The binder covers a largely hydrophobic surface of a bacterial nitroreductase. A helix rich in leucine and isoleucine and flanked by arginines forms one part of the site, while strands bearing valine and proline, together with nearby loops and helices, form the rest. All structures and binding outcomes described here come from computation rather than measurement.

Target sequence: MAGTYKTTPLRRRIDRIMAALGRRGLAPAGISALTVVGRRSGLPHTVPVTPITVDGRRYIVAPYGPVGWVKNIRAAGEATLERGRRAERIRVEELPPEAAAPVLREYVRLVPIVRPHVAAAPDADLSAFAAVAPRHPVFAITPVP

Starting binder sequence: SEEEKRLIEEATKELEEIMKKYKDDDSAKEIALFFKSEANALIEISKDREEFKENLKAIFLYFKFIFLR

Structure prediction before any mutation:
């Protein structure tokens, strides 16, 4: 697929957008793409994600709950994460609520659009996030060599 | 501005309709929600309305080509 994203002007503008969001302390929402093999179809399904870094580790979060891609990644245990021209294979590990809570809090702070969907304010205690974590699956991601 | 919000709503609707041709409903809705989020953020990071429109076109094309695979 030779798309217009490969053109220098489009790529340059996307890079500028990402840099501007970063200067405001925000993660670029939906600029990263997650591709997971469908658990029923065996075909690739690509959805937007906003990976975040907490204490040097990377995570992806399902703010809207266990939708299709969540069910697929639970079954596959792995996916492809793309941003711009970079692509990497990743393995995932779903976190239990107590481990997920600090990640979910940082996610809510960095990604303002998800705030209406998470019943814990950005400045709430970790116990509040642990309570809501089951509704918002959090996956630690690691590269696959 | 209200014009920017209208443009975002129109682009979001168009993107969702395009995605529904190739994706299940949940995936199309999720793609549209993330696009709308990113588009609203463009209001804050764009210097003026002209730059906003250029940025909106860019993320629309990016979403279309990344997620229509």
């Amino acid at each position: 697929m030779a798309g217009t994203y490969k053109t220098t002007p489009l790529r340059r503008r996307i890079d500028r957008i990402m840099a501007a969001l970063g200067r405001r302390g925000l993660a670029p929402a939906g600029i990263s793409a997650l591709t997971v093999v469908g658990r029923r179809s065996g075909l690739p399904h690509t959805v937007p994600v906003t990976p975040i870094t907490v204490d040097g580790r990377r995570y992806i979060v399902a703010p809207y709950g266990p939708v299709g891609w969540v069910k697929n990644i639970r079954a596959a245990g792995e996916a492809t994460l793309e941003r711009g021209r970079r692509a990497e294979r990743i393995r995932v590990e779903e976190l239990p609520p107590e481990a997920a809570a600090p990640v979910l809090r940082e996610y809510v702070r960095l990604v303002p659009i998800v705030r209406p969907h998470v019943a814990a304010a950005p400045d709430a205690d970790l116990s509040a996030f642990a309570a809501v974590a089951p509704r918002h699956p959090v996956f630690a991601i690691t590269p696959v060599p | 501005s209200e014009e920017e919000k209208r443009l975002i709503e129109e682009a979001t609707k168009e993107l969702e309709e395009i995605m529904k041709k190739y994706k299940d409903d949940d995936s199309a809705k999720e793609i549209a929600l993330f696009f709308k989020s990113e588009a609203n953020a463009l209001i804050e990071i764009s210097k003026d309305r002209e730059e906003f429109k250029e940025n909106l076109k860019a993320i629309f094309l990016y979403f279309k080509f990344i997620f229509l695979r």

The binder is a 69-residue miniprotein that meets the target mainly through its second and third helices. The second lies against the target's Pro48, Tyr64 and Ile113, and the third against the target helix that carries Leu10, Arg13 and Ile17. Each trial is compared with the current lead, which at first is the starting design.

In trial 1, when the swap of binder Glu54 to Trp is introduced, the complex is predicted to be much weaker. Glu54, on the third helix, rests against target Arg13 and forms a salt bridge with it. Tryptophan is bulky and uncharged, so losing that pairing is a likely cause, although the variant has no reliable modelled position to inspect.

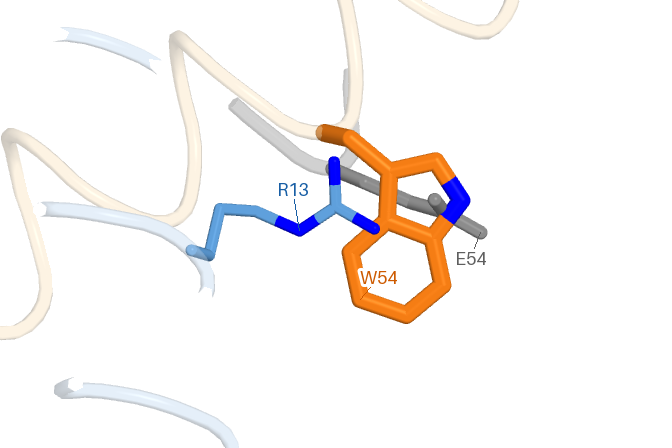
Glu54 to Trp is overlaid on the earlier pose beside target Arg13, with the old side chain gray, the new one orange and the target blue. Here and below, any dashes link polar atoms that lie close in one sampled model; some don't hold up in repeat predictions, and the text doesn't count them.

Trial 2 combines Glu30 to Asn with Ser37 to Asp, both on the binder's second helix, and is predicted to enhance affinity. Glu30 only grazes the target around Val47 and Tyr64, whereas Asn30 settles against Val47. Asp37 keeps serine's contact with target Ile113, reaches His117, and hydrogen-bonds to both Tyr64 and His117. The backbone of binder Phe34 also gains a hydrogen bond to target Tyr64. These links plausibly outweigh losses elsewhere, including the bond from binder Lys23 to the backbone of target Thr46. Both swaps enter the current lead.

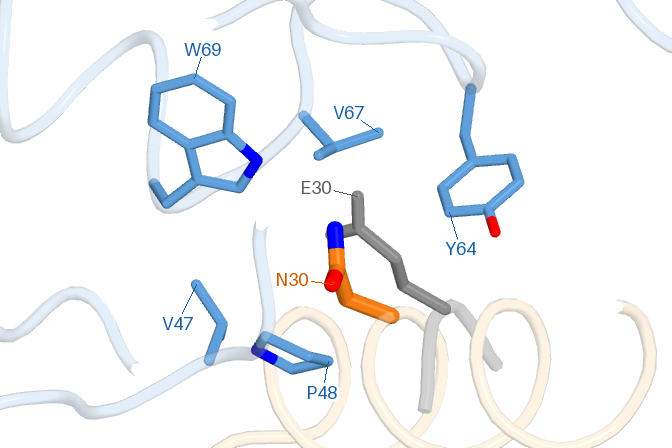
Glu30 to Asn is shown with target Val47, Pro48, Tyr64, Val67 and Trp69.

Following Asp24 to Ser and Asp26 to Asn in trial 3, the modelled complex is far less stable. Binder Asp24, in the loop before the second helix, touches target His45, and Asp26, early in that helix, touches target Gly68. The variant cannot be placed with confidence. Removing the negative charges may matter, but neither swap can be blamed alone.

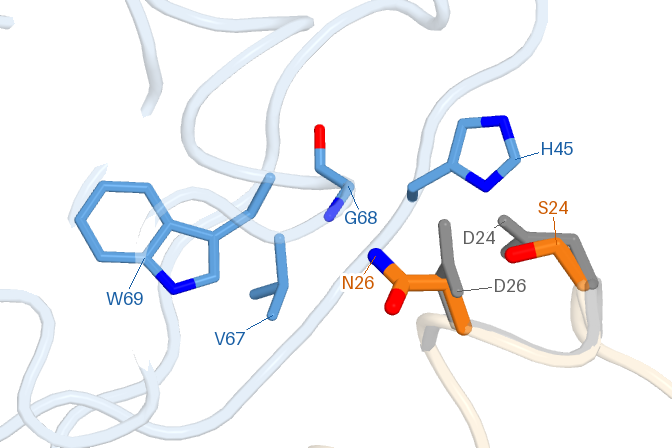
Asp24 to Ser and Asp26 to Asn are overlaid on the earlier pose near target His45 and Gly68.

In trial 4, the predicted effect of Lys29 to Glu with Ile59 to Leu is favorable. Position 29, on the binder's second helix, makes no lasting target contact with either residue. On the third helix, Ile59 sits against target Ile14 and Ile17, while Leu59 merely brushes Ile14 and Met18. The gains appear elsewhere: binder Asn30 meets target Tyr64, binder Tyr62 meets target Met18, and binder Ile66 meets target Ile31. The pair may let the helices seat differently, and both swaps are kept.

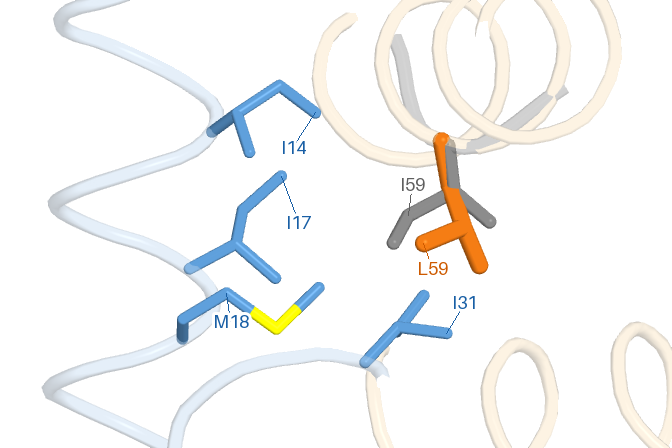
Ile59 to Leu is shown with target Ile14, Ile17, Met18 and Ile31.

If Phe34 to Ile and Asp37 to Ser are made together, as in trial 5, the binder is expected to bind much worse. Phe34, on the second helix, covers target Pro48 and Val49 and bonds through its backbone to Tyr64. Ile34 retains only the Pro48 contact, and Ser37 has no steady hold on the target. Hydrophobic packing and hydrogen bonding shrink together, so their costs cannot be separated here.

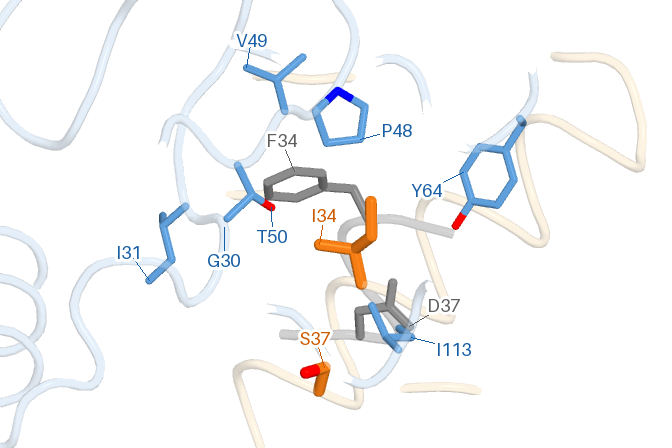
Phe34 to Ile and Asp37 to Ser appear with target Pro48, Val49, Tyr64 and Ile113.

When trial 6 introduces binder Ile31 to Ser and Ile45 to Trp, the computed complex is far weaker. Both isoleucines are on the second helix, with Ile31 against target Pro48 and Ile45 among target Ile17, Ala20 and Leu21. No dependable pose emerges. Serine may offer too little nonpolar surface, tryptophan may be too large, or both.

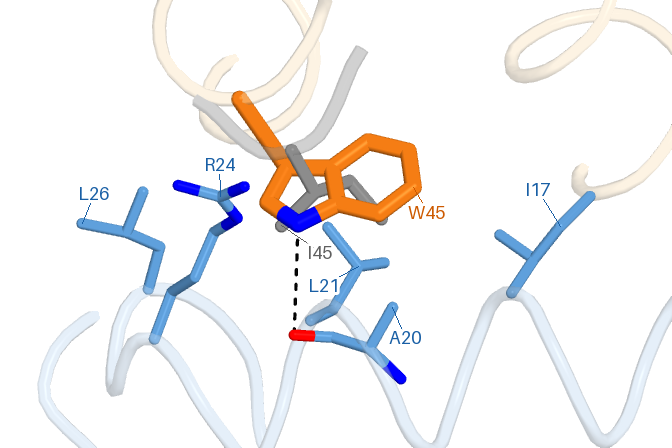
Ile45 to Trp is shown with target Ile17, Ala20, Leu21, Arg24 and Leu26.

Trial 7, Glu38 to Tyr, is predicted to reduce affinity sharply. In the current lead, Glu38 extends from the second helix to target Ile113. A rigid ring may not fit where the flexible glutamate does, but the variant's placement is too uncertain to confirm this.

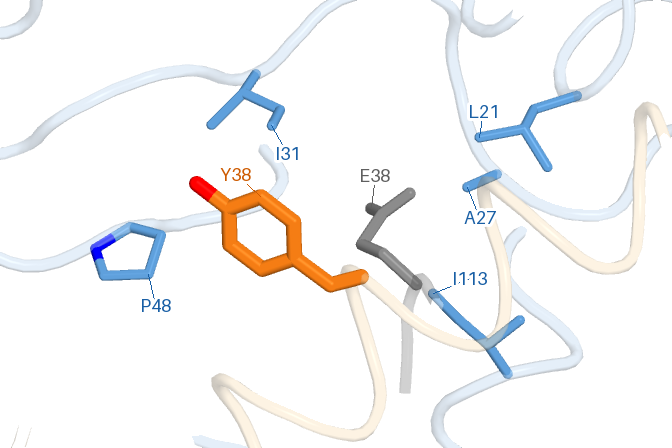
Glu38 to Tyr is overlaid on the earlier pose among target Leu21, Ala27, Ile31, Pro48 and Ile113.

Following Phe34 to Val in trial 8, the complex is predicted to be much less stable. Valine touches target Pro48 and Tyr64 but gives up Val49 and the backbone hydrogen bond to Tyr64. Binder Asn30 also leaves that tyrosine. This single swap shows that position 34 matters in its own right, probably because a small, branched side chain cannot replace the broad face of a ring.

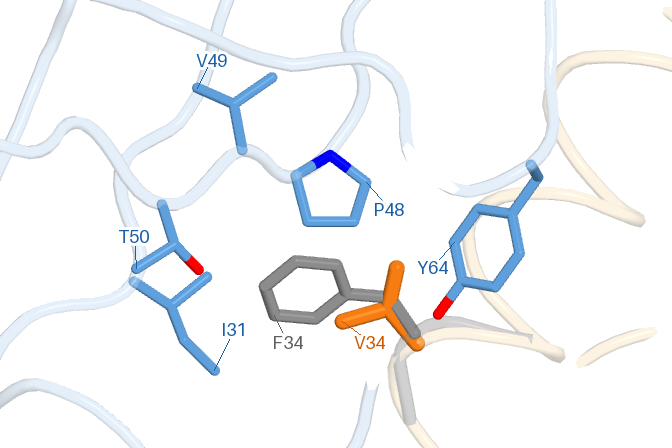
Phe34 to Val is shown with target Ile31, Pro48, Val49, Thr50 and Tyr64.

In trial 9, the computed effect of Glu38 to Val with Leu61 to Val is strongly detrimental. Binder Glu38 contacts target Ile113, and Leu61, on the third helix, contacts target Leu10. The variant finds no convincing position. Valine is shorter than either residue and less suited to helices, so reach or helix stability could suffer.

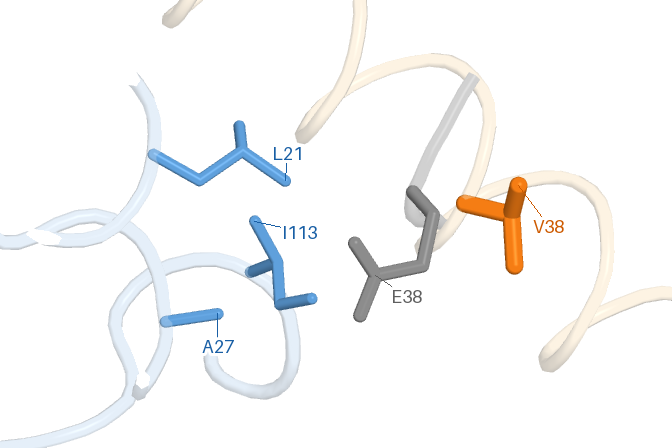
Glu38 to Val is overlaid on the earlier pose near target Leu21, Ala27 and Ile113.

If binder Ile31 to Glu is made, as in trial 10, binding is expected to be far worse. The isoleucine lies against target Pro48, whereas glutamate touches target Val67 and hydrogen-bonds to the backbone of Gly68 and Trp69. Meanwhile, binder Asp26 loses its own bond to target Gly68, and binder Asn30 leaves target Val47 and Tyr64. New hydrogen bonds can apparently be a poor trade when they displace existing contacts.

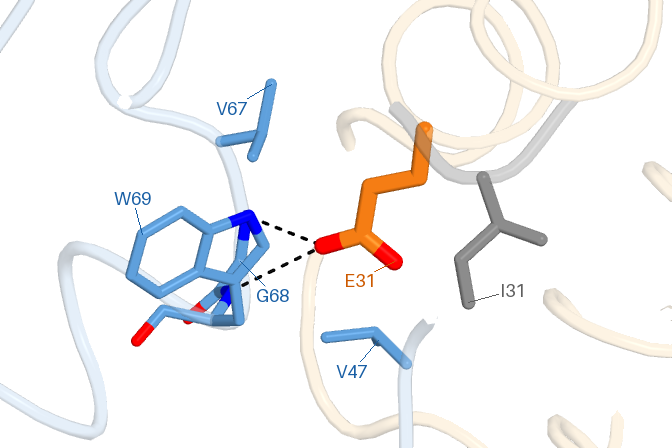
Binder Ile31 to Glu appears near target Val47, Val67, Gly68 and Trp69, with the old binder overlaid on the new pose.

When Lys21 to Glu is introduced in trial 11, the modelled complex is tighter. Position 21 is on the binder's first helix, and neither residue makes lasting contact with the target, so contacts do not explain the gain. A more negative binder might suit this arginine-rich target, though that is conjecture. The swap joins the current lead.

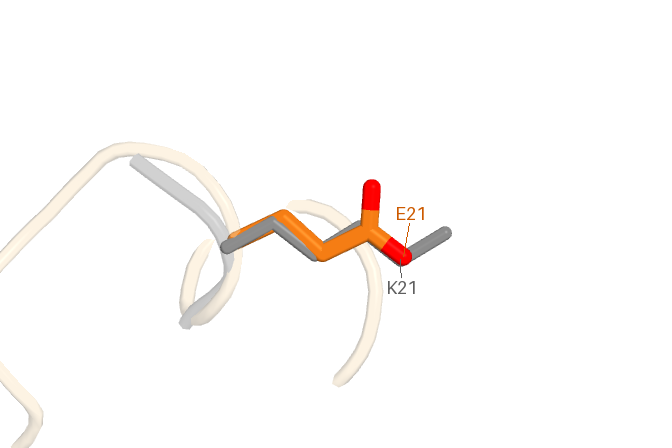
Lys21 to Glu is shown with no target residue near enough to draw.

Trial 12 pairs Asp26 to Tyr with Glu51 to Arg and is predicted to reduce affinity greatly. Binder Asp26 hydrogen-bonds to the backbone of target Gly68, while Glu51, on the third helix, only skims target Arg13. The variant has no trustworthy pose. Tyrosine could disrupt the backbone bond, and the new arginine could repel Arg13.

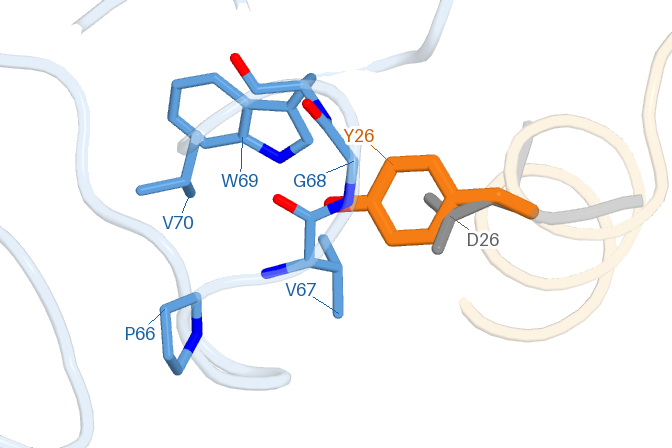
Asp26 to Tyr is overlaid on the earlier pose beside target Val67, Gly68 and Trp69.

Following Phe34 to Leu and Phe63 to His in trial 13, the computed complex is far less stable. Binder Phe34 covers target Pro48 and Val49, and Phe63, on the third helix, meets target Ile31. Leucine removes a flat ring and histidine brings polarity to a hydrophobic contact. Either might explain why the variant cannot be reliably positioned.

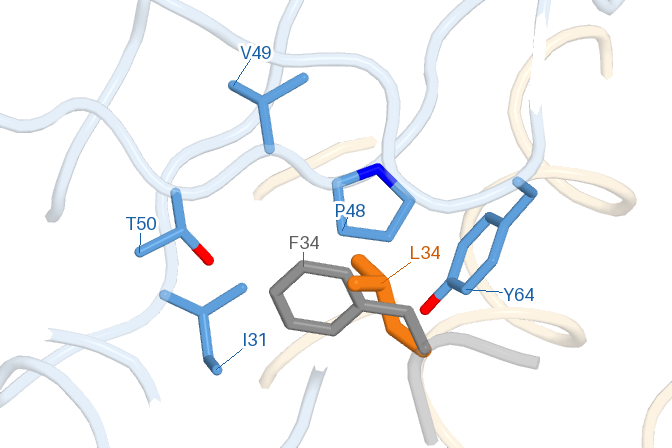
Phe34 to Leu is overlaid on the earlier pose with target Ile31, Pro48, Val49 and Tyr64.

In trial 14, the predicted effect of Asp24 to Glu is detrimental. The longer loop residue still lies against target His45 and hydrogen-bonds to it, and it adds a bond to target Ser41. Binder Asp25 also gains a salt bridge with target Arg39. However, binder Asn30 loses its packing against target Val47 and Tyr64, as does binder Glu54 against target Arg13. The loop's gains may come at the expense of how the helices sit.

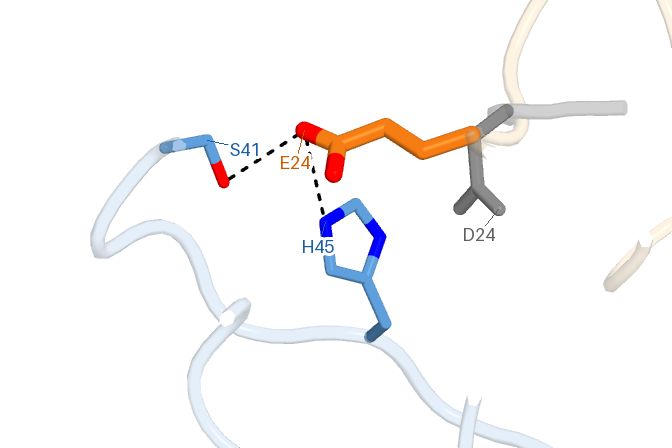
Asp24 to Glu is shown with target Ser41 and His45.

If Asn30 to Asp and Leu33 to Glu are made, as in trial 15, the binder is expected to bind much worse. Both original residues lean from the second helix onto target Tyr64, and Asn30 also meets target Val47. No credible pose results. Burying neighboring negative charges against this uncharged patch is probably costly.

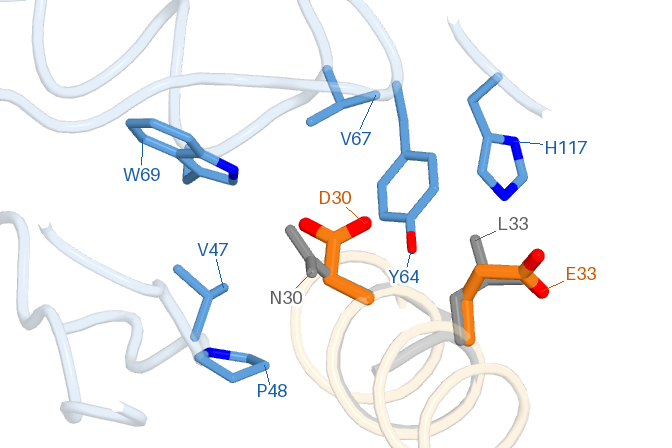
Asn30 to Asp and Leu33 to Glu appear with target Val47, Pro48, Tyr64 and His117.

When trial 16 introduces Glu54 to Asp and Ala58 to Trp, the predicted complex is much weaker. Both original residues sit against target Arg13. Asp54 preserves the salt bridge but loses the packing, while Trp58 touches Arg13 and reaches target Leu10. Binder Leu42 and Ile45 both come away from target Ile17, suggesting that added bulk props the surfaces apart, although the shorter acid may contribute.

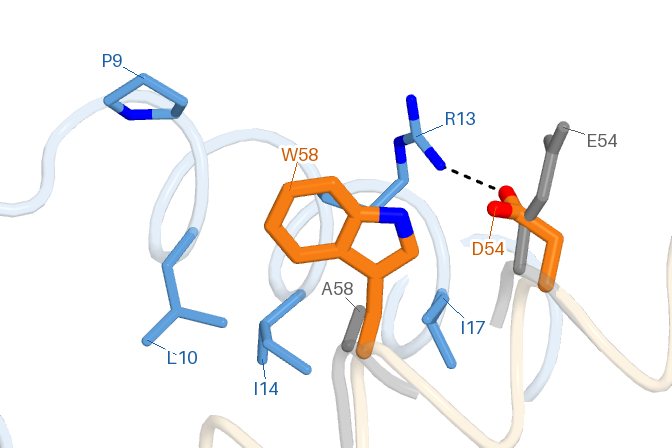
Glu54 to Asp and Ala58 to Trp appear with target Leu10, Arg13, Ile14 and Ile17.

Trial 17, Leu33 to Val, is predicted to lower affinity steeply. Binder Leu33 rests on target Tyr64, and with valine there the binder's position becomes uncertain. Hydrophobicity alone seems insufficient, and leucine's extra reach or its preference for helices may be needed.

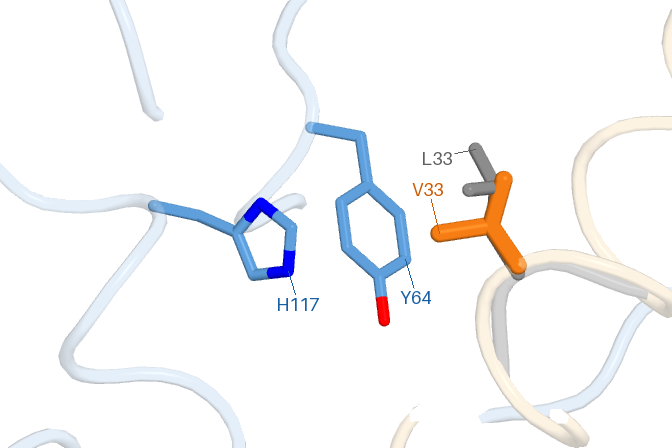
Leu33 to Val is shown with target Tyr64 and His117.

Following Asn30 to Tyr and Leu59 to Met in trial 18, the modelled complex is far less stable. Tyr30 keeps target Val47 and Tyr64, adds Pro48, Val67 and Trp69, and hydrogen-bonds to the Pro48 backbone. Met59, like leucine, makes only glancing contact. Yet binder Ile31 loses target Pro48, binder Phe34 loses its bond to target Tyr64, and binder Tyr62 loses target Met18. The larger ring may gain its contacts by displacing neighbors, though methionine's share is unknown.

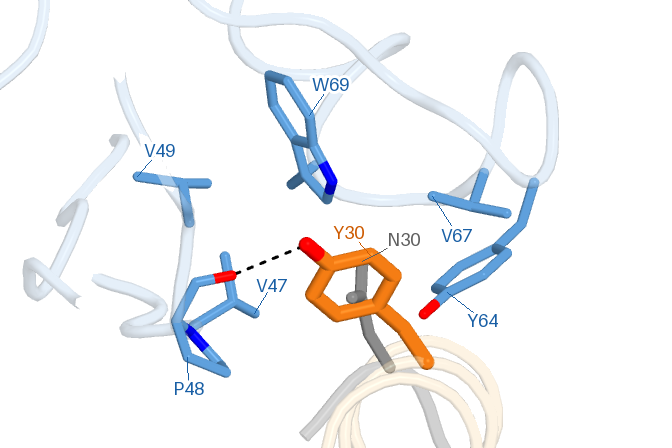
Asn30 to Tyr is shown with target Val47, Pro48, Tyr64, Val67 and Trp69.

In trial 19, the computed effect of Asp37 to Ser alone is strongly detrimental. Serine still touches target Ile113 but loses the hydrogen bonds to Tyr64 and His117. Binder Asp24 and Asp26 also lose their bonds to target His45 and Gly68. This reversal isolates one swap from trial 2 and suggests that the aspartate helps hold the second helix in place.

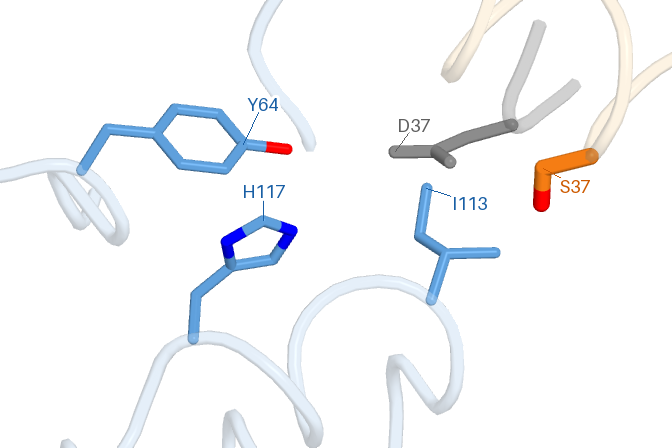
Asp37 to Ser is shown with target Tyr64, Ile113 and His117.

The best design overall is the lead established in trial 11. It carries Lys21 to Glu, Lys29 to Glu, Glu30 to Asn, Ser37 to Asp and Ile59 to Leu. Its interface is modelled with confidence, and it is predicted to bind far better than the starting design.

Final binder sequence: SEEEKRLIEEATKELEEIMKEYKDDDSAENIALFFKDEANALIEISKDREEFKENLKALFLYFKFIFLR

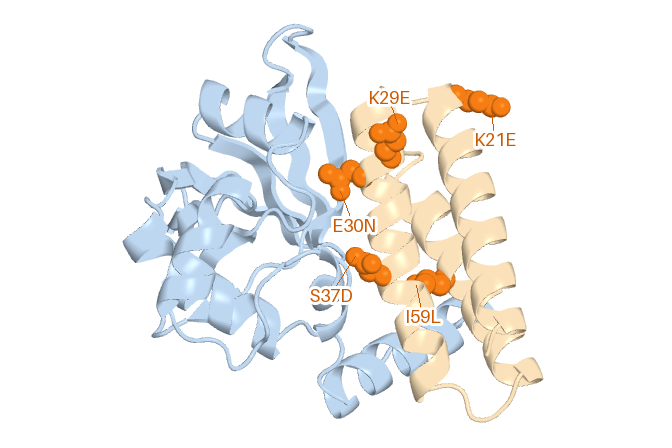
The whole final complex shows the target in pale blue and the binder in pale orange, with side chains that differ from the start as orange spheres.

Against this target, the predictions favor a binder with closely fitted hydrophobic side chains and well-placed acids. On the second helix, they favor Ile31 and an aromatic Phe34 over target Pro48, Leu33 and a compact, neutral Asn30 against target Tyr64, and Asp37 bonding to target Tyr64 and His117. Single swaps support the choices at binder positions 31, 33, 34 and 37, along with glutamate over tyrosine at 38 and the shorter aspartate at 24, beside target His45. Away from the interface, they favor glutamate over lysine at 21.

Along the target's hydrophobic helix, the favored design keeps binder Leu42, Ile45, Leu61 and Tyr62 for packing, with an acidic Glu54 and a small Ala58 beside target Arg13, although only Glu54 among these is tested alone. The predictions argue against trimming the hydrophobic anchors or making them charged, removing the acids that bond to the target, and adding large rings where smaller residues already fit. An added contact is best judged by what happens to the rest of the interface.